Variants of a minibinder against a Sel1-like repeat protein

The target was a Sel1-like repeat protein from Mameliella: MYENGLGVEQSDTLAARWYRKAADQGHASAQNSLGVMYIRGRGVAQSDKLATQWYRKSADQGYRYAQYSLGVMYEEGRGVPASPAEAARLYVEGLKLGDDWAVERDVSDWDQATARAMQEKLKKRDLYDGPVDGQIGPDSRDAMRALLPN

The starting design was a 66-residue minibinder: MSLKSKIIRAKIAKEMLENLGEFADTKNKYLRRVAQGKMKKAKKVKKKLDKLEAKFNKQMEEYEAQ

The two are predicted to dock like this:
């Protein structure tokens, strides 16, 4: 493949074209990868808006890594207006699909409004009894871990 | 380009797109394992990723030869 592990800048351009073809065919994993290429400006001109659009198509198909990808865009307001509630919703969906990124995320990387939104969703599901204070500690992580399949 | 060559190219391209979908998913899994420091699991996934890459590159050569 001509993406990042595969070679030089011209290889990135070829990879982006083939990823676009696969993404157009509905391959959710390729839609997510094309979104990453737009975030990084690899093989295409950098664009948060186009990245978010491709991430959304991938996430709407239930691709687990796209939940995280789109969630971060909502947390940071990239390509879409910021929404802590939507970011938290997407992180919950990623956990339910088996993506443990949110469990292992560095506490210092959480936007505080998004961390509180996450705690609220965990509390609503009866998985978390602690305060909604934006402090993602062991109790919050245990609650998130309970969402992971098996 | 002849009709026969167009038909062969289309068949190769269809297979390449399936392979690329699997490659993209495998790469996302690999990157997640690396980020988590799970290097033995990442290495297993990398072996599969390398095979998919080699297959795609071989398919690309066949595609361009048409």
């Amino acid at each position: 493949m001509y993406e990042n592990g595969l070679g030089v800048e011209q290889s990135d351009t070829l990879a982006a074209r083939w990823y676009r073809k696969a993404a157009d065919q509905g391959h959710a994993s390729a839609q997510n990868s094309l979104g990453v290429m737009y975030i990084r400006g690899r093989g295409v001109a950098q664009s948060d808006k186009l990245a978010t659009q491709w991430y959304r198509k991938s996430a709407d198909q239930g691709y687990r890594y796209a939940q995280y990808s789109l969630g971060v865009m909502y947390e940071e307001g990239r390509g879409v207006p910021a929404s802590p509630a939507e970011a938290a919703r997407l992180y919950v969906e990623g956990l339910k699909l088996g993506d443990d990124w949110a469990v292992e995320r560095d506490v210092s990387d959480w936007d505080q409004a998004t961390a509180r939104a996450m705690q609220e969703k965990l509390k609503k599901r009866d998985l978390y009894d602690g305060p909604v204070d934006g402090q993602i500690g062991p109790d919050s992580r245990d609650a998130m871990r309970a969402l992971l399949p098996n | 380009m002849s009709l026969k060559s167009k038909i062969i190219r289309a068949k190769i391209a269809k297979e390449m797109l399936e392979n690329l979908g699997e490659f993209a998913d495998t790469k996302n899994k690999y990157l997640r394992r690396v980020a988590q420091g799970k290097m033995k699991k990442a290495k297993k996934v990398k072996k599969k990723l390398d095979k998919l890459e080699a297959k795609f590159n071989k398919q690309m050569e066949e595609y361009e030869a048409q």

All structures and changes in binding described here were predicted by computation, not measured in the lab.

1. The first variant carried M16→I in the binder's first helix, where methionine rested against target W18. Engineered into the starting design, the replacement tightened predicted binding, and this variant became the working design. Isoleucine still touched W18, while binder F23 reached target Y19 and binder N28 gained hydrogen bonds to target N32 and the S29 backbone. The shorter, branched side chain may have let the helix settle differently.

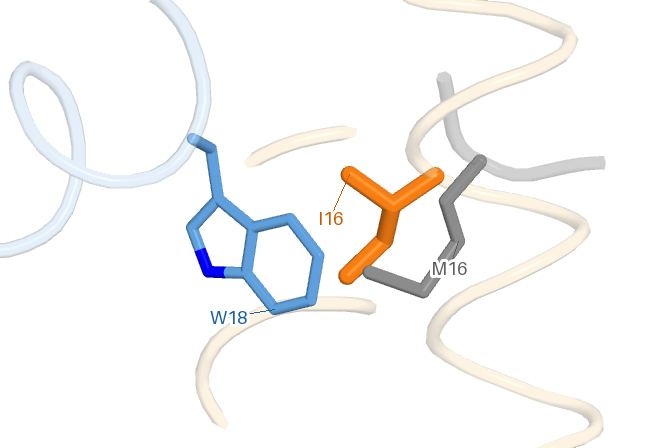
M16→I beside target W18, with the old side chain gray, the new one orange and the target blue. Only one of the repeated predictions is pictured each time, with dashes for its possible hydrogen bonds; a bond that most other predictions lack is treated as absent in the text.

2. Next came Y63→F in the binder's second helix, where tyrosine also lay against target W18. With this replacement, the complex was predicted to be about as stable as before, so tyrosine stayed. Phenylalanine kept the contact, and binder M60 gained one with target A15. The hydroxyl apparently contributed little.

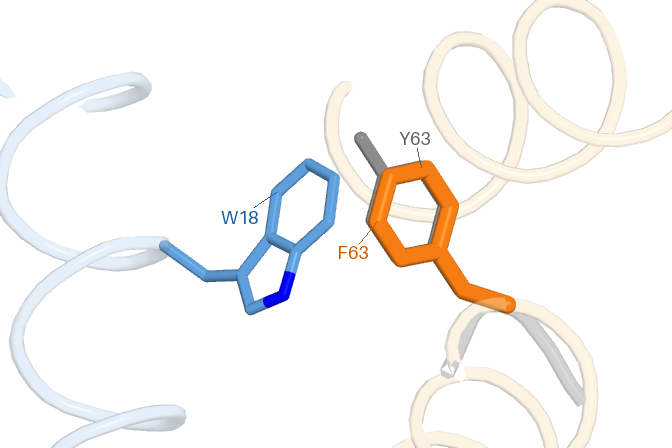
Binder Y63→F beside target W18.

3. R32→H changed a first-helix arginine that touched target Y65, Y68 and W101 and formed a salt bridge with D99. When it came to this replacement, predicted binding got far better, and it joined the working design. Histidine kept those aromatic neighbours and both touched and hydrogen-bonded to D99. Binder N28 also settled against target N32 and Y63, and binder M60 against target A15. A compact polar ring probably suited this aromatic site better than a long, flexible chain.

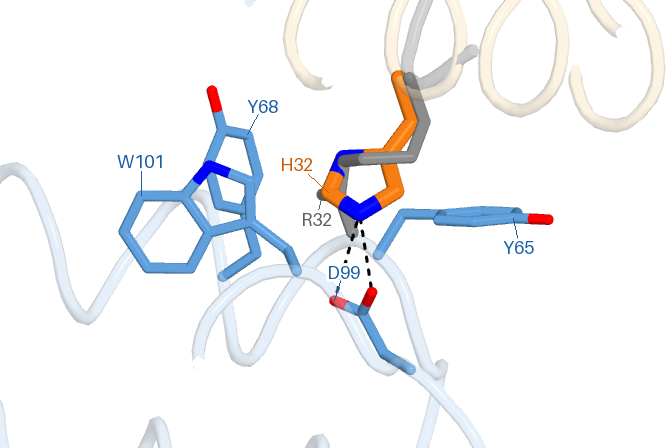
R32→H among target Y65, Y68, D99 and W101.

4. Let's talk about D25→W, at a first-helix aspartate that leaned on target Y63 and hydrogen-bonded to it. It hurt predicted binding badly and was dropped. The variant could not be placed reliably on the target, so its contacts were unknown. Possibly the bulky indole did not fit where a small hydrogen-bond acceptor had.

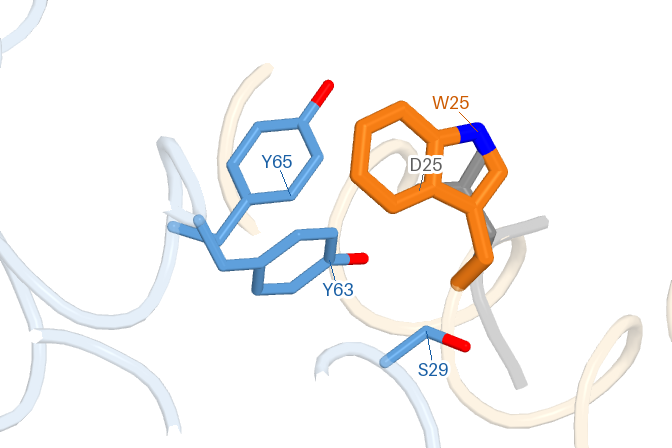
D25→W laid onto the earlier design's pose, near target S29, Y63 and Y65.

5. G21→P and F23→L came together in the first helix. The glycine backbone had hydrogen-bonded to target S29, and phenylalanine had rested on target Y19. This variant's predicted grip tightened, and both replacements were carried forward. Proline kept the backbone bond and added contact with target H27, while leucine only grazed Y19. Binder A24 gained a backbone hydrogen bond to target S33, and binder F56 reached Y19. Proline's extra packing may have helped, but neither replacement was tested alone.

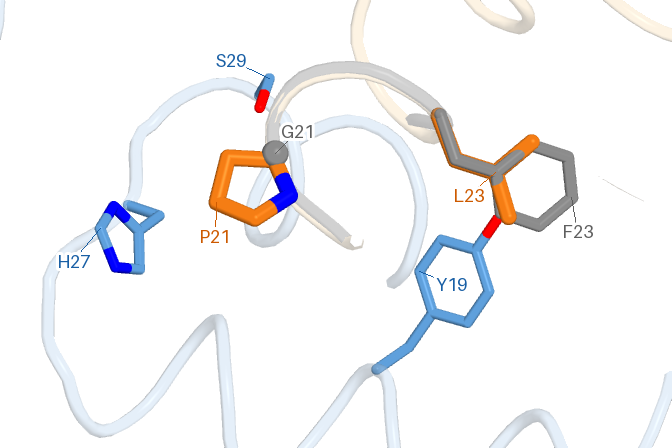
G21→P and F23→L with target Y19, H27 and S29.

6. H32→D was paired with F56→S in the second helix. Histidine had contacted target Y65, Y68, D99 and W101, and phenylalanine target A15, W18 and Y19. Built into the working design, the pair loosened predicted binding and was set aside. Aspartate packed only against Y65 and put negative charge near D99, serine found no steady partner, and binder L31 lost target R40. Repulsion, lost packing or both could have been responsible.

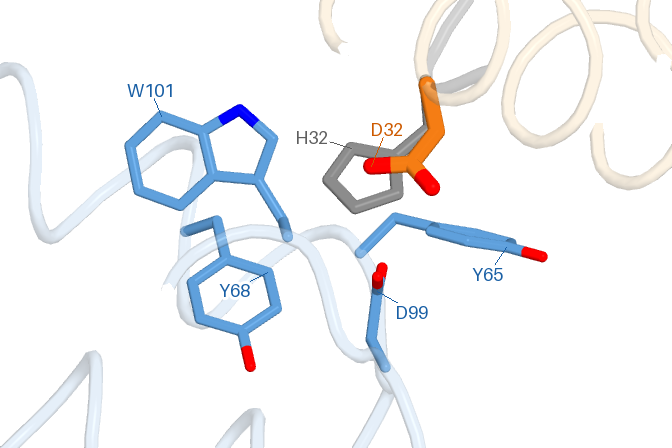
H32→D among target Y65, Y68, D99 and W101.

7. K29→E and L31→E altered first-helix residues that touched target Y65 and R40, respectively. With both glutamates, the complex was expected to be about as stable as before, and neither was kept. Binder E29 still lay against Y65, and E31 formed a salt bridge with R40. An exposed charge pair competes with water, which may explain why it brought no clear gain.

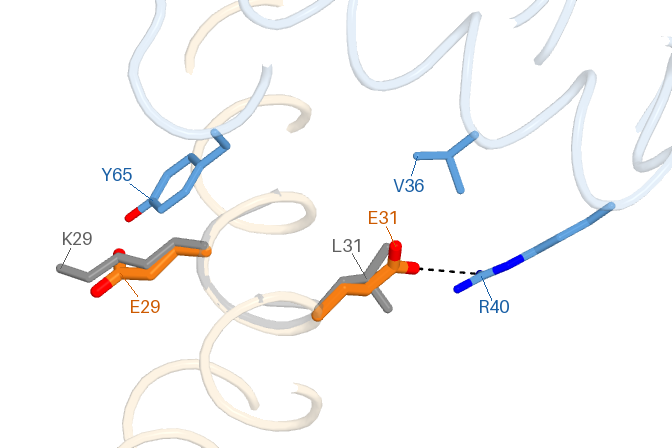
L31→E and K29→E with target V36, R40 and Y65.

8. L20→V shortened a first-helix side chain nestled against target W18, Y19 and A22. As for predicted binding, it stayed about where it was, and leucine remained. Valine lost W18 but held Y19 and A22, while binder L23 made fuller contact with Y19. A smaller hydrophobic residue seemed adequate here.

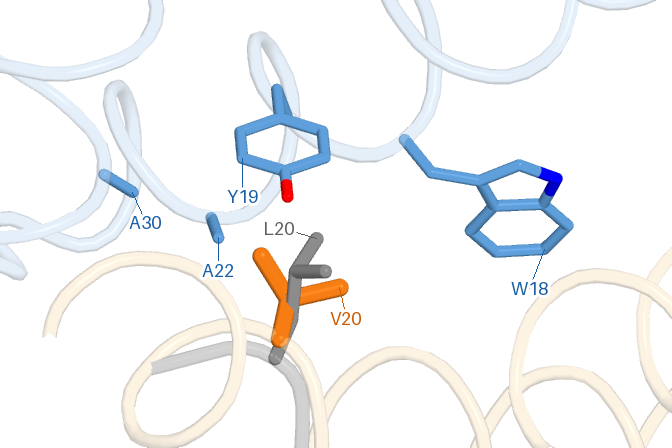
L20→V with target W18, Y19, A22 and A30.

9. Let's turn to M60→Q, at a second-helix methionine touching target L14, A15 and W18. It hardly changed predicted binding and was not adopted. Glutamine lay against L14 and W18 and hydrogen-bonded to the A15 backbone, while binder F56 lost target Y19. The new bond may have offset the reduced packing.

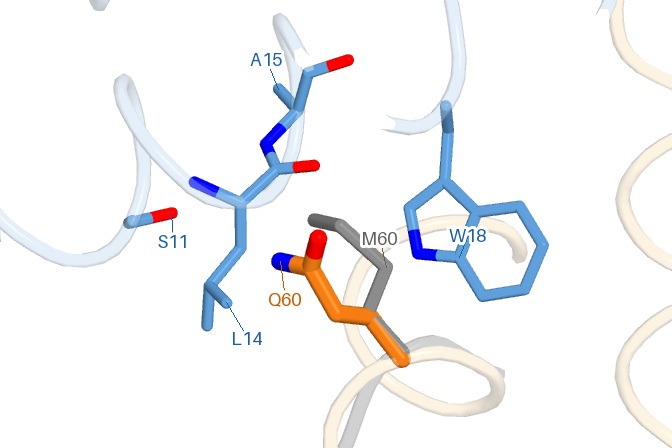
M60→Q with target S11, L14, A15 and W18.

10. K29→E returned, this time with A35→E, also in the first helix. Lysine had rested on target Y65, and alanine had only brushed target Y68 and W101. The variant's modelled grip neither tightened nor loosened appreciably, so the working design stood. Each glutamate made much the same contacts as its predecessor, suggesting that neither position was sensitive to charge.

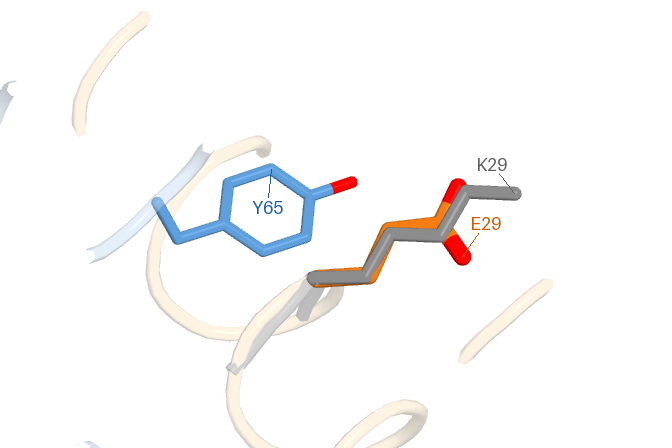
K29→E beside target Y65.

11. F56→L removed a second-helix ring that lay across target A15, W18 and Y19. Introduced into the working design, it roughly preserved predicted binding and was not retained. Leucine merely skimmed A15 and Y19, so the ring's close packing appeared dispensable, at least with a hydrophobic residue in its place.

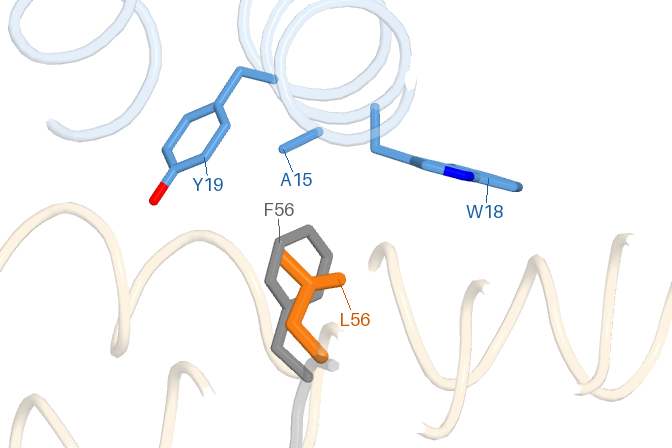
F56→L with target A15, W18 and Y19.

12. L20→P was combined with K38→S in the binder's loop. Leucine had touched target W18, Y19 and A22, and lysine had formed a salt bridge with target D100. Once the binder acquired both, the complex was predicted to be far less stable, and the pair was rejected. Proline touched only A22, and serine made no lasting contact. Lost packing, helix strain from proline and the missing salt bridge were all plausible causes that this variant could not separate.

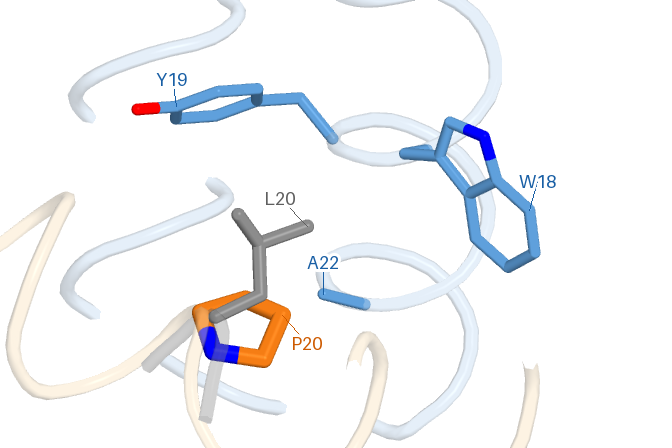
L20→P with target W18, Y19 and A22.

13. I16→M and E18→K followed in the first helix, where isoleucine touched target W18 and glutamate had no regular target partner. When it came to this pair, predicted binding stayed about level, and neither was taken up. Methionine contacted W18, and lysine engaged nothing consistently. The contacts did not explain why undoing the first variant's replacement cost so little here.

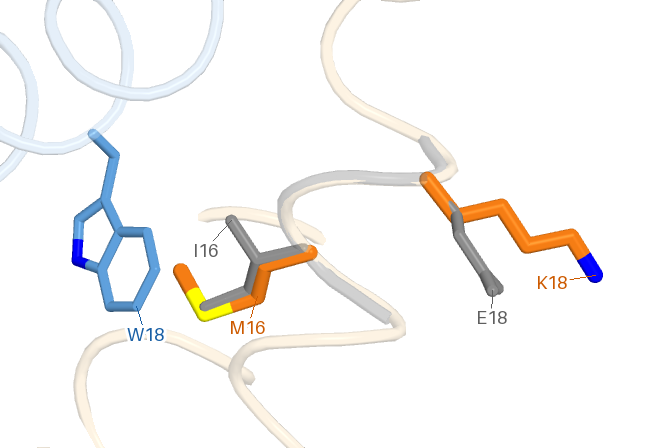
I16→M and E18→K near target W18.

14. Let's consider I16→F, at the same isoleucine beside target W18. It hurt predicted binding, so isoleucine stayed. Phenylalanine still touched W18, but binder F56 no longer did. Since F56→L had given up that contact without clear cost, the likelier explanation was broader crowding by the larger ring.

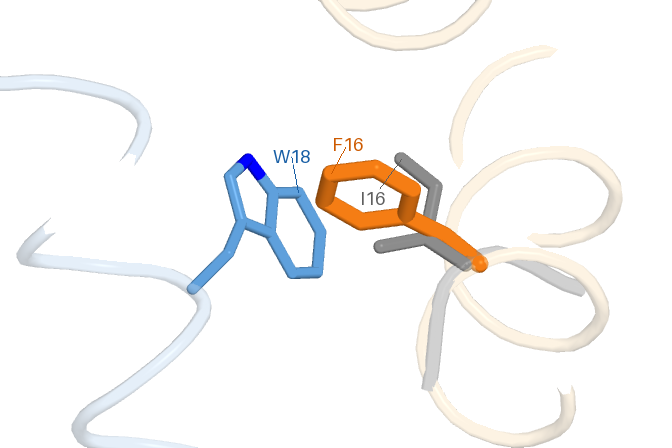
I16→F beside target W18.

15. E61→F changed a second-helix glutamate that only grazed target M1. The predicted grip of this variant was essentially unchanged, and glutamate was kept. Phenylalanine just brushed target N4, probably too far out on the rim to bury much of its ring.

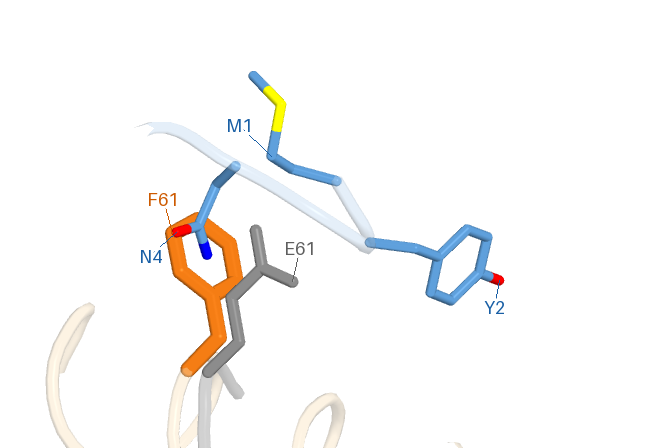
E61→F near target M1, Y2 and N4.

16. L23→Y replaced a first-helix leucine in glancing contact with target Y19. Engineered into the working design, it loosened predicted binding greatly and was discarded. No dependable bound arrangement emerged, so contacts offered no explanation. Earlier designs had accommodated phenylalanine here, so the added hydroxyl, or a ring in the since-altered surroundings, may have been the trouble.

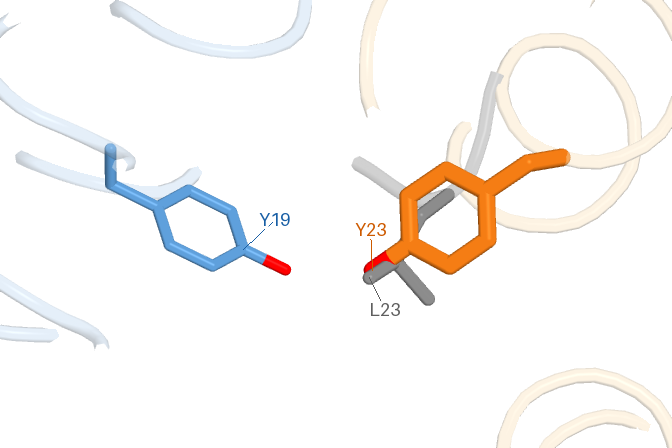
L23→Y laid onto the earlier design's pose, beside target Y19.

17. A13→L and Y63→K changed one residue in each binder helix, both lying against target W18. With these replacements, the complex was predicted to be far less stable, and neither was kept. Both new side chains still touched W18, but binder L17, F56 and M60 lost target A22, Y19 and A15, respectively. Leucine's bulk may have wedged the surfaces apart, or lysine may have been a poor substitute for a ring.

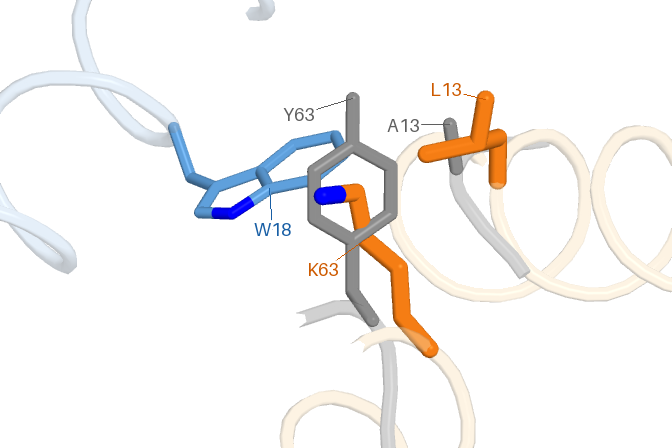
Binder A13→L and Y63→K around target W18.

The best design overall was the fifth variant, carrying M16→I, G21→P, F23→L and R32→H, and it was predicted to bind far better than the start. Its sequence was: MSLKSKIIRAKIAKEILENLPELADTKNKYLHRVAQGKMKKAKKVKKKLDKLEAKFNKQMEEYEAQ

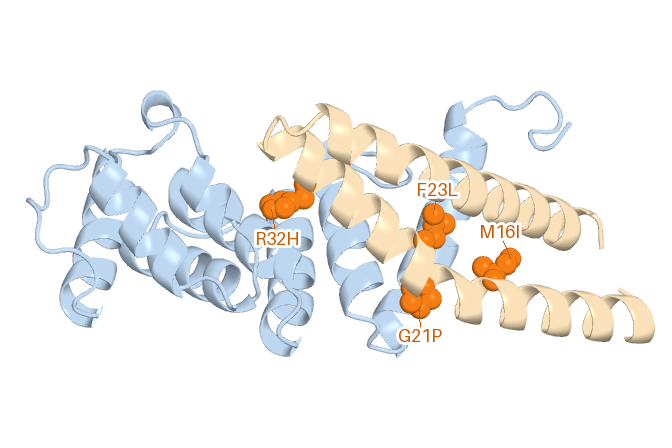
The whole final complex, with the target pale blue, the binder pale orange and the side chains that differ from the start as orange spheres.

So what did this target want? The predictions favored a hydrophobic cluster around target W18, supplied by binder A13, I16, L17, L20, F56, M60 and Y63. Isoleucine suited position 16, and modest changes such as valine at 20, leucine at 56, glutamine at 60 or phenylalanine at 63 were each tolerated.

In the middle of the interface, they favored binder P21 together with L23, and retained the small polar D25 and N28, both hydrogen-bonded to target Y63. Farther along, the largest predicted gain came from histidine at binder position 32, packed among target Y65, Y68 and W101 and bonded to D99. Binder Q36 and K38 supplied polar partners for target D100.

The predictions argued against phenylalanine at binder position 16, tyrosine at 23 and tryptophan at 25. They also disfavored H32→D with F56→S, L20→P with K38→S, and A13→L with Y63→K, though only as pairs. Glutamates at 29, 31 and 35, or a ring at 61, offered no clear predicted benefit.